# A nanobody against an arginine-rich helix-turn-helix surface

An arginine poses two problems for a binding partner: its charged tip needs hydrogen bonds to replace lost water, while its hydrocarbon stem favors nonpolar cover. The site studied here, on a helix-turn-helix transcriptional regulator from Gemmatimonadota, presented several arginines across its helices and loops.

Target sequence: MNTIVSTSRTPDVLRELGARLKTVRLRQNLRVKDLAARAGVGARTIDRMEAGYSVGTDTLVRIMRGLGRIQAFEAFIPPPEPSPYEIDRLKGKQRQRASRRPPPESGS

Starting nanobody sequence: QVQLQESGGGLVQAGGSLRLSCAASGSISSFDSMGWYRQAPGKQREFVAISQGSYTNYAGSVKGRFTISRDNAKNTVYLQMNSLEPEDTAVYYCNVLKGPGGYWGQGTQVTVSA

Predicted complex (target, then binder):
Amino acid sequence: MNTIVSTSRTPDVLRELGARLKTVRLRQNLRVKDLAARAGVGARTIDRMEAGYSVGTDTLVRIMRGLGRIQAFEAFIPPPEPSPYEIDRLKGKQRQRASRRPPPESGS
Amino acid sequence: QVQLQESGGGLVQAGGSLRLSCAASGSISSFDSMGWYRQAPGKQREFVAISQGSYTNYAGSVKGRFTISRDNAKNTVYLQMNSLEPEDTAVYYCNVLKGPGGYWGQGTQVTVSA
Repeated sequence: MNTIVSTSRTPDVLRELGARLKTVRLRQNLRVKDLAARAGVGARTIDRMEAGYSVGTDTLVRIMRGLGRIQAFEAFIPPPEPSPYEIDRLKGKQRQRASRRPPPESGS
Repeated sequence: QVQLQESGGGLVQAGGSLRLSCAASGSISSFDSMGWYRQAPGKQREFVAISQGSYTNYAGSVKGRFTISRDNAKNTVYLQMNSLEPEDTAVYYCNVLKGPGGYWGQGTQVTVSA
């Protein structure tokens, strides 16, 4: 496995991501067919992703879900948080925000 | 380490119902994937269903007849199997994916007689 660094080129990053995904799949004892069925994609799509070919973002999401790793996207692009300025403004208007909507339930 | 115990298999007539259970030891969150595979005699293992958070997915051959559910407080996944057909005869395996790890049960036999 190669380290991804700030100077890594896109094709090299794609190959490394494919290799890492293959390693995870194998540690999970999943055949290519198993992952394909879980993700709702063709087996050739899994082969292409693991070989470092470009795939659509919807395909990436499906494959990550198939690996049981959909939560990795929370770390990859975290939900934006209010800025310190936005937090200070909300504190100044706490009475206006006393009733809160129920938090959204966790979803897929 | 996750250990899995399937139960609920057995012999049933076509058109009947069975409910499979799979209890997992260890810490399982609602975002960990729990699911079912099956392997019929002389065939390769095939996907049946998964549950991950509020997401569920089914193989086309069982959609509408089988329902996956889970009790996260008990670390248990269920497979309600209705309108069983002889083609559903297989060993059913529970599966859990947690982080980079994949865990599999030993299986429970389901036999559907004509």

All structures and outcomes came from computation rather than experiment. Numbering ran sequentially along each chain, without an antibody scheme. Every substitution was made in the binder, and each candidate was compared with the parent sequence, the best design up to that point.

At the start, target R38 donated hydrogen bonds to binder S33 and N95 and lay against binder F47, I50 and L97. Binder Y55 rested on target R65. In the framework, binder Q44 hydrogen-bonded to target K33, and binder R45 formed a salt bridge with target D34.

## The loops around target R38

Introduced into the parent sequence, I50L and G102T were predicted to impair binding. Binder I50 in CDR2 had leaned on target R38, while G102 in CDR3 only grazed target R27 and Q28. The candidate had no reliable pose, so neither moving a side-chain branch nor replacing a flexible glycine could be singled out.

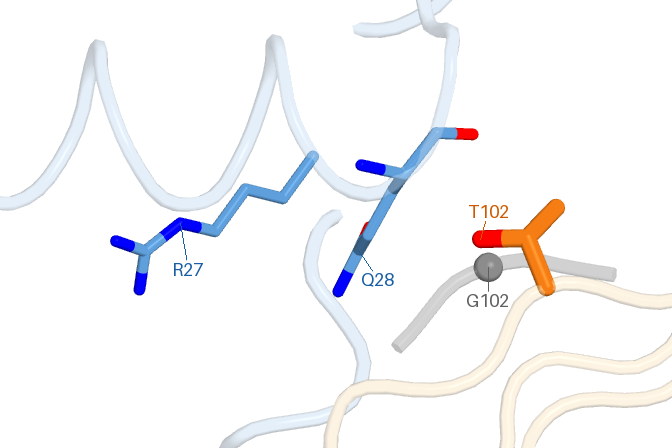
G102T near target R27 and Q28, with the old side chain gray, the new one orange and target residues blue. Only one of the repeated predictions is pictured each time, with dashes for its possible hydrogen bonds; the text goes by what most predictions agree on, which may be fewer bonds.

The CDR2 candidate carrying I50W, S54L and N57L was probably a looser binder than the parent. Binder S54 had made no lasting contact, and N57 had skimmed target A37 and R38. No dependable complex emerged; an indole at position 50 may have crowded the target arginine.

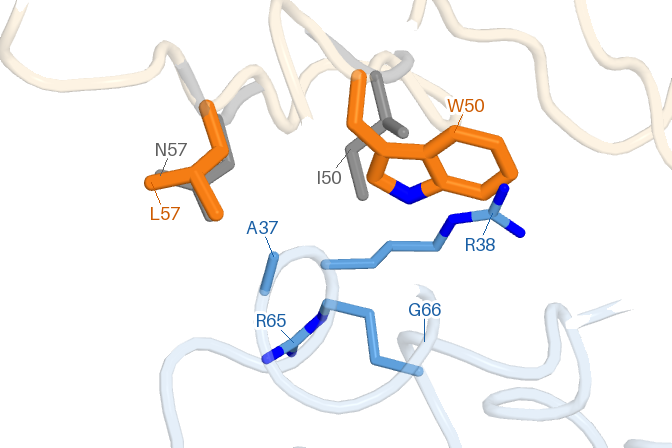
I50W and N57L with target A37, R38, R65 and G66.

In the presence of Y55V, P100R and G101S, modelled binding appeared diminished. Valine removed the ring that had covered target R65, and arginine brought positive charge to a CDR3 stretch bordering target R27 and Q28. Either might have hurt, but the new pose was too uncertain to tell.

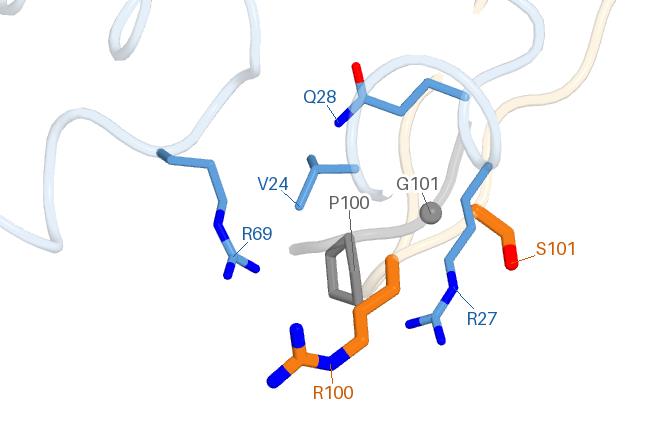
P100R and G101S with target V24, R27, Q28 and R69.

The S33P, Q52W and G101I variant was expected to bind more weakly than the parent. Its placement was unresolved, but proline in CDR1 could not supply the hydroxyl that had engaged target R38. The other substitutions added bulk where contact had been faint, near target R65 and G68 to I70, and near target Q28.

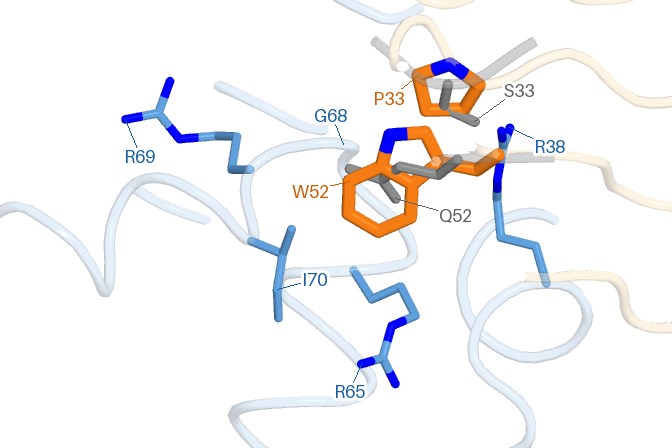
Q52W and S33P with target R38, R65, G68, R69 and I70.

The computed effect of S54T, L97P and P100S was to weaken binding. Of the three original residues, only L97 in CDR3 had made substantial contact, bridging target Q28, R38 and L67. Proline probably lacked that reach, although no trustworthy pose was available to show it.

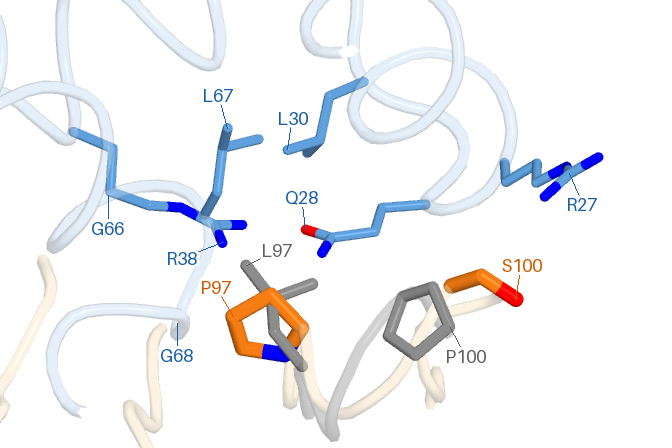
L97P and P100S with target Q28, L30, R38 and L67.

Substituting F31Y, L97Y and G99D also impaired predicted binding. Binder F31 had no stable target contact, and G99 merely brushed target Q28. The complex could not be placed with confidence; tyrosine may have been too large for the space that L97 had filled.

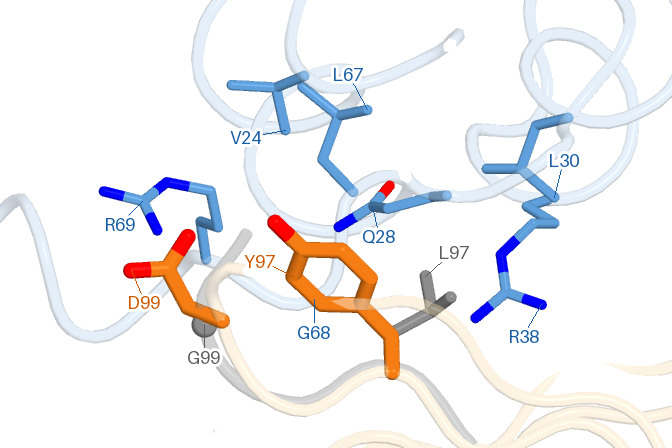
L97Y and G99D laid onto the parent pose, with target Q28, R38, L67 and R69.

## The surface from target R38 to R69

The candidate with F31I, I50A and Y55W was predicted to be far tighter than the parent. Binder A50 still met target R38, W55 still lay on target R65, and position 31 stayed out of steady contact. New packing appeared elsewhere: binder Y37 on target L30, P100 on target V24, and W104 on target N29.

A broader ring plausibly covered the target's R65 better, while a smaller residue at 50 may have let the surfaces settle together. This comparison could not divide the credit, and all three substitutions entered the parent sequence.

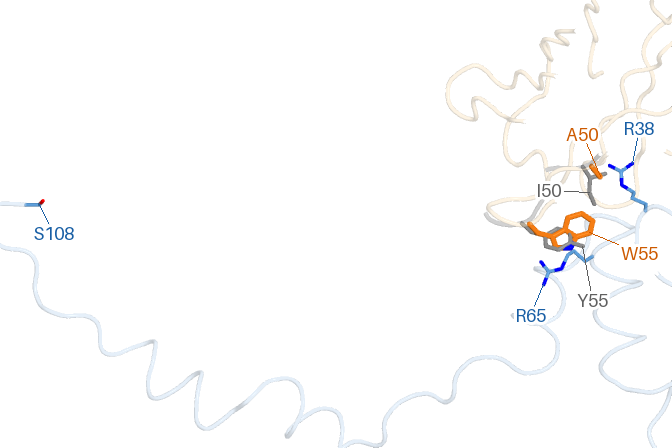
Y55W and I50A with target R38 and R65.

With D32H and G99P present, predicted binding appeared enhanced. Binder P99 packed against target R69, which glycine had hardly reached, and its ring may also have stiffened CDR3. Binder H32 gave up the aspartate's contact with target G68, and P100 no longer rested on target V24. The separate contributions were unknown, and both substitutions were carried forward.

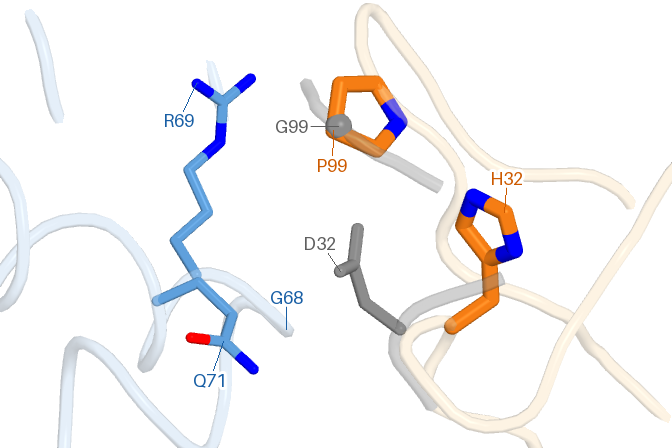
G99P and D32H with target G68, R69 and Q71.

The A50R, N57G and G102S variant was computed to bind far more weakly than this new parent. It yielded no credible pose. Arginine at 50 would have faced the like charge of target R38, and glycine at 57 removed an amide from a position that by then hydrogen-bonded to the target backbone at A37 and R38.

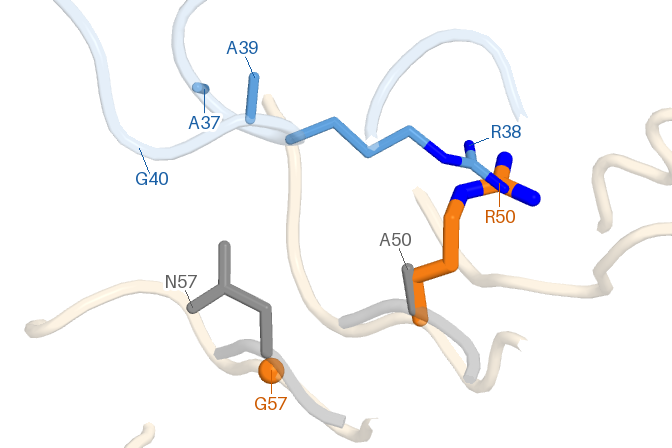
N57G and A50R laid onto the parent pose, with target A37, R38, A39 and G40.

Together, Q52H, L97V and P100Y greatly weakened modelled binding. Binder H52 kept contact with target G68, added I70 and hydrogen-bonded to the target's R65 backbone, while Y100 only skimmed target R69. The backbones of binder K98 and P99 gained bonds to target Q28 and R69, respectively.

However, the shorter V97 no longer reached target R38 or G68. Binder R45 and W104 lost their bonds to the target backbone at N29 and Q28, and W104 left target N29. New contacts at the edge apparently could not repay these losses.

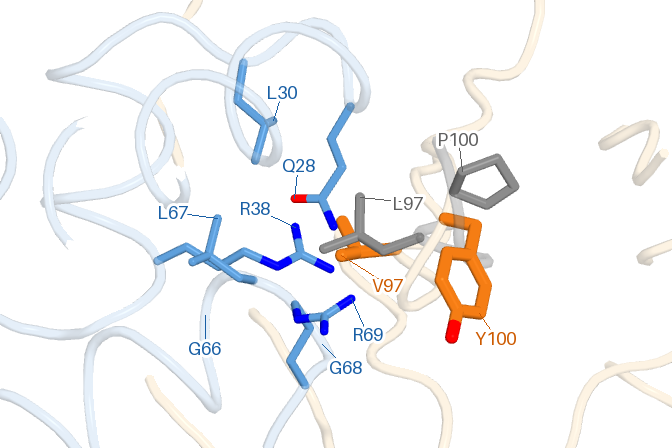
L97V and P100Y with target Q28, R38, L67, G68 and R69.

Placed in the parent sequence, W55Y and G101L severely impaired predicted binding. Binder Y55 stayed on target R65, L101 reached target R27, H32 met target G68, and G102 and W104 gained hydrogen bonds with target N29. Yet target R38 lost both its bond to binder S33 and its cover from L97, and binder R45 released the target's N29 backbone. The smaller ring or the bulkier loop may have shifted the binder away from R38.

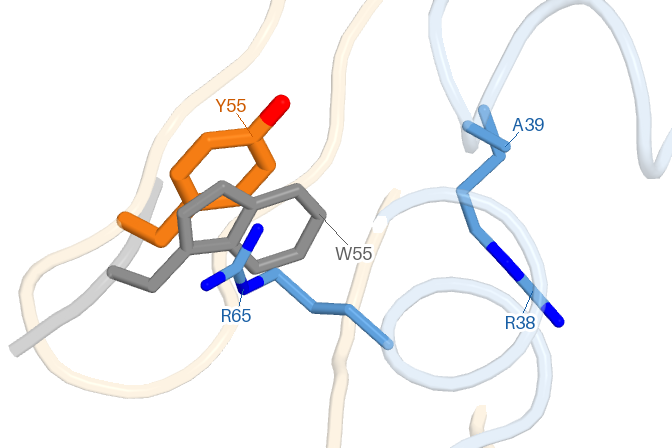
W55Y with target R38, A39 and R65.

## CDR3 and the neighbors of target R38

The candidate bearing P99G, G101R and G102A was probably much looser than the parent. Reverting binder position 99 to glycine removed the packing on target R69. Binder A102 settled against target Q28, which R101 scarcely touched. These modest contact changes did not explain so large a predicted loss, though altered loop flexibility may have contributed.

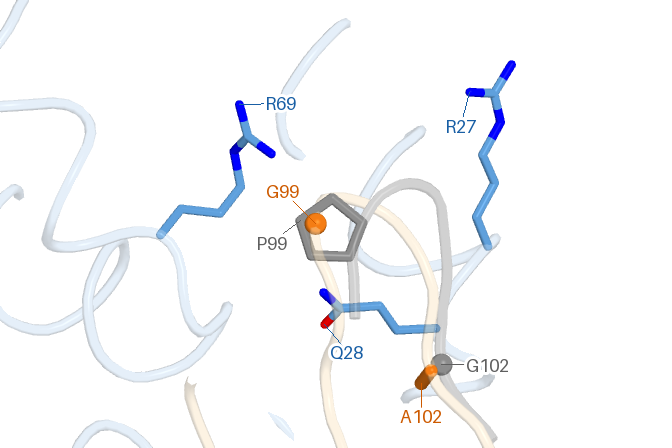
G102A and P99G with target R27, Q28 and R69.

In the presence of S33A, G35E and L97S, computed binding appeared greatly diminished. No firm pose was found. Alanine removed a hydrogen-bond partner of target R38, and serine took away much of its nonpolar cover. Glutamate, where binder G35 had only grazed that arginine, offered an opposite charge but may have lacked room.

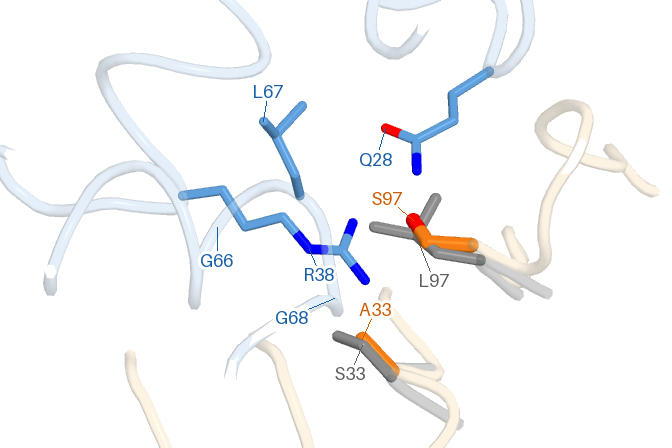
L97S and S33A laid onto the parent pose, with target Q28, R38, L67 and G68.

The S33Y and L97I variant was predicted to bind far more weakly than the parent. Binder Y33 both hydrogen-bonded to target R38 and packed against it, while I97 kept the leucine's contacts except target G68. Binder G102 and W104 gained bonds with target N29. However, binder A50 lost target R38, and N57 and R45 lost their bonds to the target backbone at A37 and N29. Tyrosine may have preserved the serine's bond at the cost of displacing its neighbors.

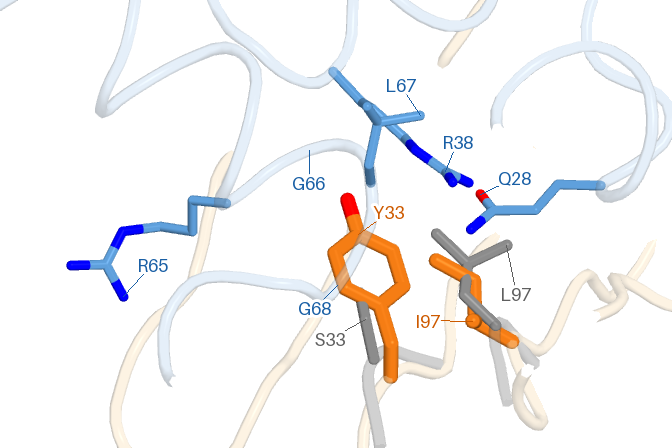
L97I and S33Y with target Q28, R38, L67 and G68.

The expected effect of S33W, W55D and N95E was a sharp weakening of binding. They replaced two hydrogen-bond partners of target R38 and the ring on target R65, and the resulting pose was unreliable. Two added carboxylates did not rescue the combination, which suggested that opposite charge alone was insufficient.

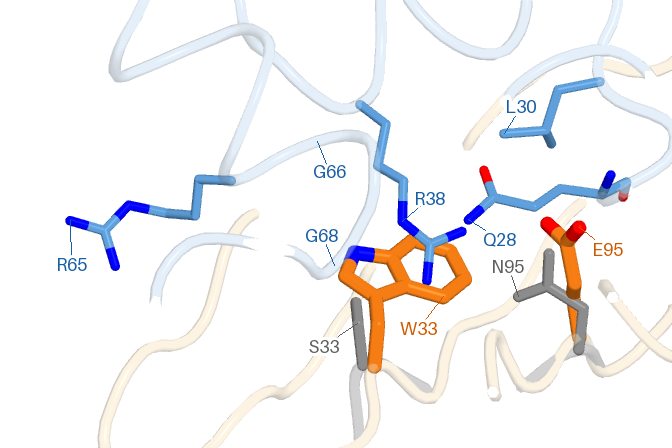
S33W and N95E laid onto the parent pose, with target Q28, L30, R38 and R65.

Introduced into CDR3, L97I, G101D and G102N strongly impaired modelled binding. The complex was poorly defined. Isoleucine reshaped the side chain spanning target Q28, R38, L67 and G68, and replacing both glycines beside target R27 and Q28 may have restricted the loop.

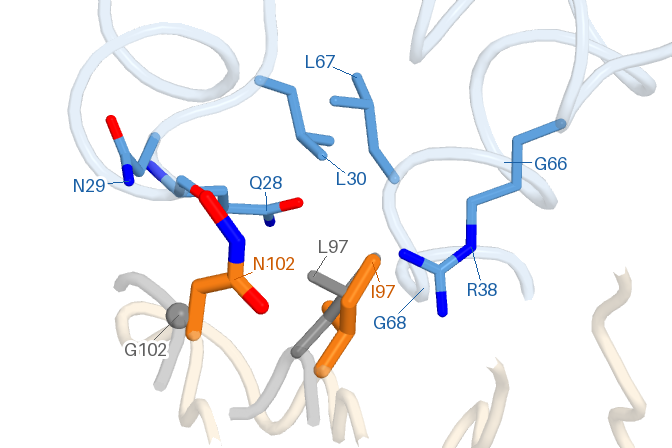
L97I and G102N with target Q28, N29, R38 and L67.

The candidate with N57L and L97V was, by prediction, far looser than the parent. Its position could not be established. Leucine's side chain could not hydrogen-bond to the target backbone at A37 and R38, and valine again shortened binder residue 97, so support may have failed on two sides of the arginine.

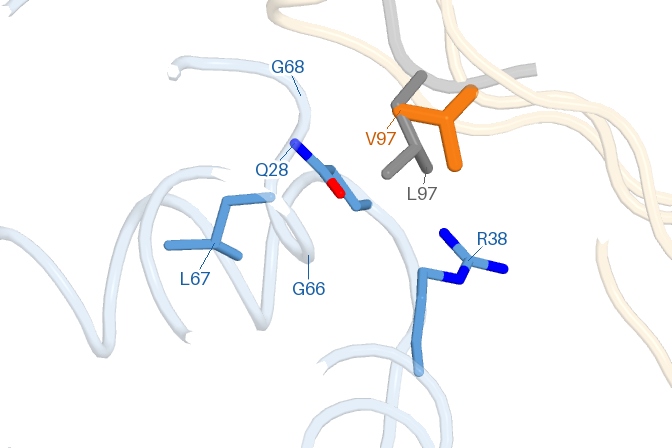
L97V with target Q28, R38, L67 and G68.

With G101Q and G102S present, predicted binding appeared much diminished. The binder glycines had made only glancing contact with target R27 and Q28, so lost contacts offered little explanation, and no convincing pose remained. At least one glycine may have been needed for the loop's shape.

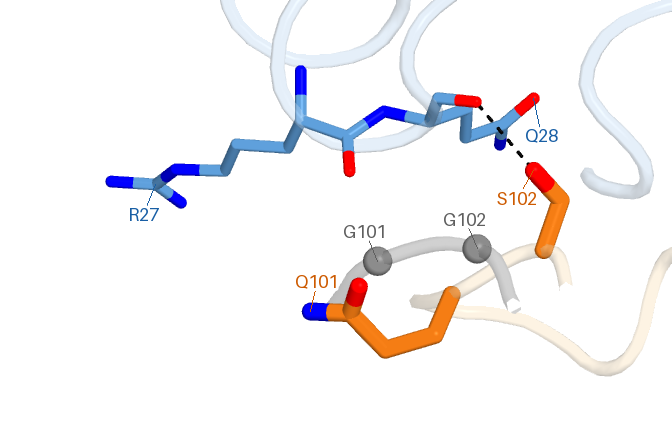
G102S and G101Q with target R27 and Q28.

## The interface as a whole

The best design carried F31I, D32H, I50A, Y55W and G99P. It had a confidently modelled interface and was predicted to bind far better than the starting nanobody.

Its sequence was: QVQLQESGGGLVQAGGSLRLSCAASGSISSIHSMGWYRQAPGKQREFVAASQGSWTNYAGSVKGRFTISRDNAKNTVYLQMNSLEPEDTAVYYCNVLKPPGGYWGQGTQVTVSA

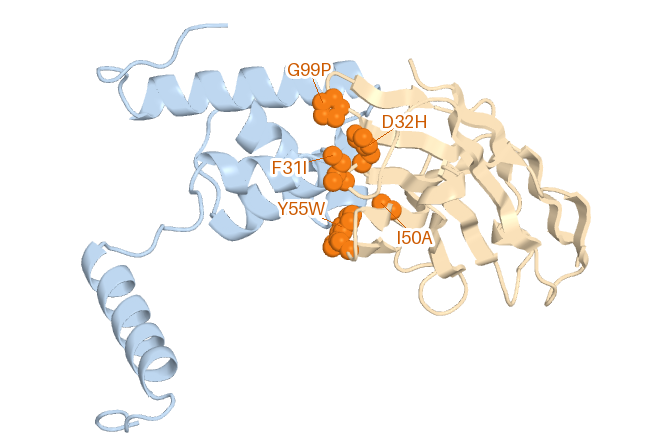
The whole complex, with the target pale blue, the binder pale orange and side chains differing from the start as orange spheres.

The predictions favored a close, mixed enclosure for target R38: neutral hydrogen-bond partners at binder S33, Y37 and N95, with nonpolar cover from F47, A50 and L97. Binder N57 secured the adjoining target backbone. Further out, they favored a broad aromatic ring at binder position 55 over target R65 and proline at 99 against target R69, with binder Q52 resting on target G68.

The framework supplied another anchor, never itself substituted. Binder Q44 engaged target K33, R45 bonded to target N29, R31 and D34, and W104 lay along target Q28 to L30.

The predictions disfavored every candidate that replaced binder S33, N57, L97, P100, G101 or G102, or put leucine, tryptophan or arginine at 50. Because substitutions always came in groups, these were cautions about combinations rather than verdicts on single residues. Above all, the models argued against gaining peripheral contacts at the expense of the fit around target R38.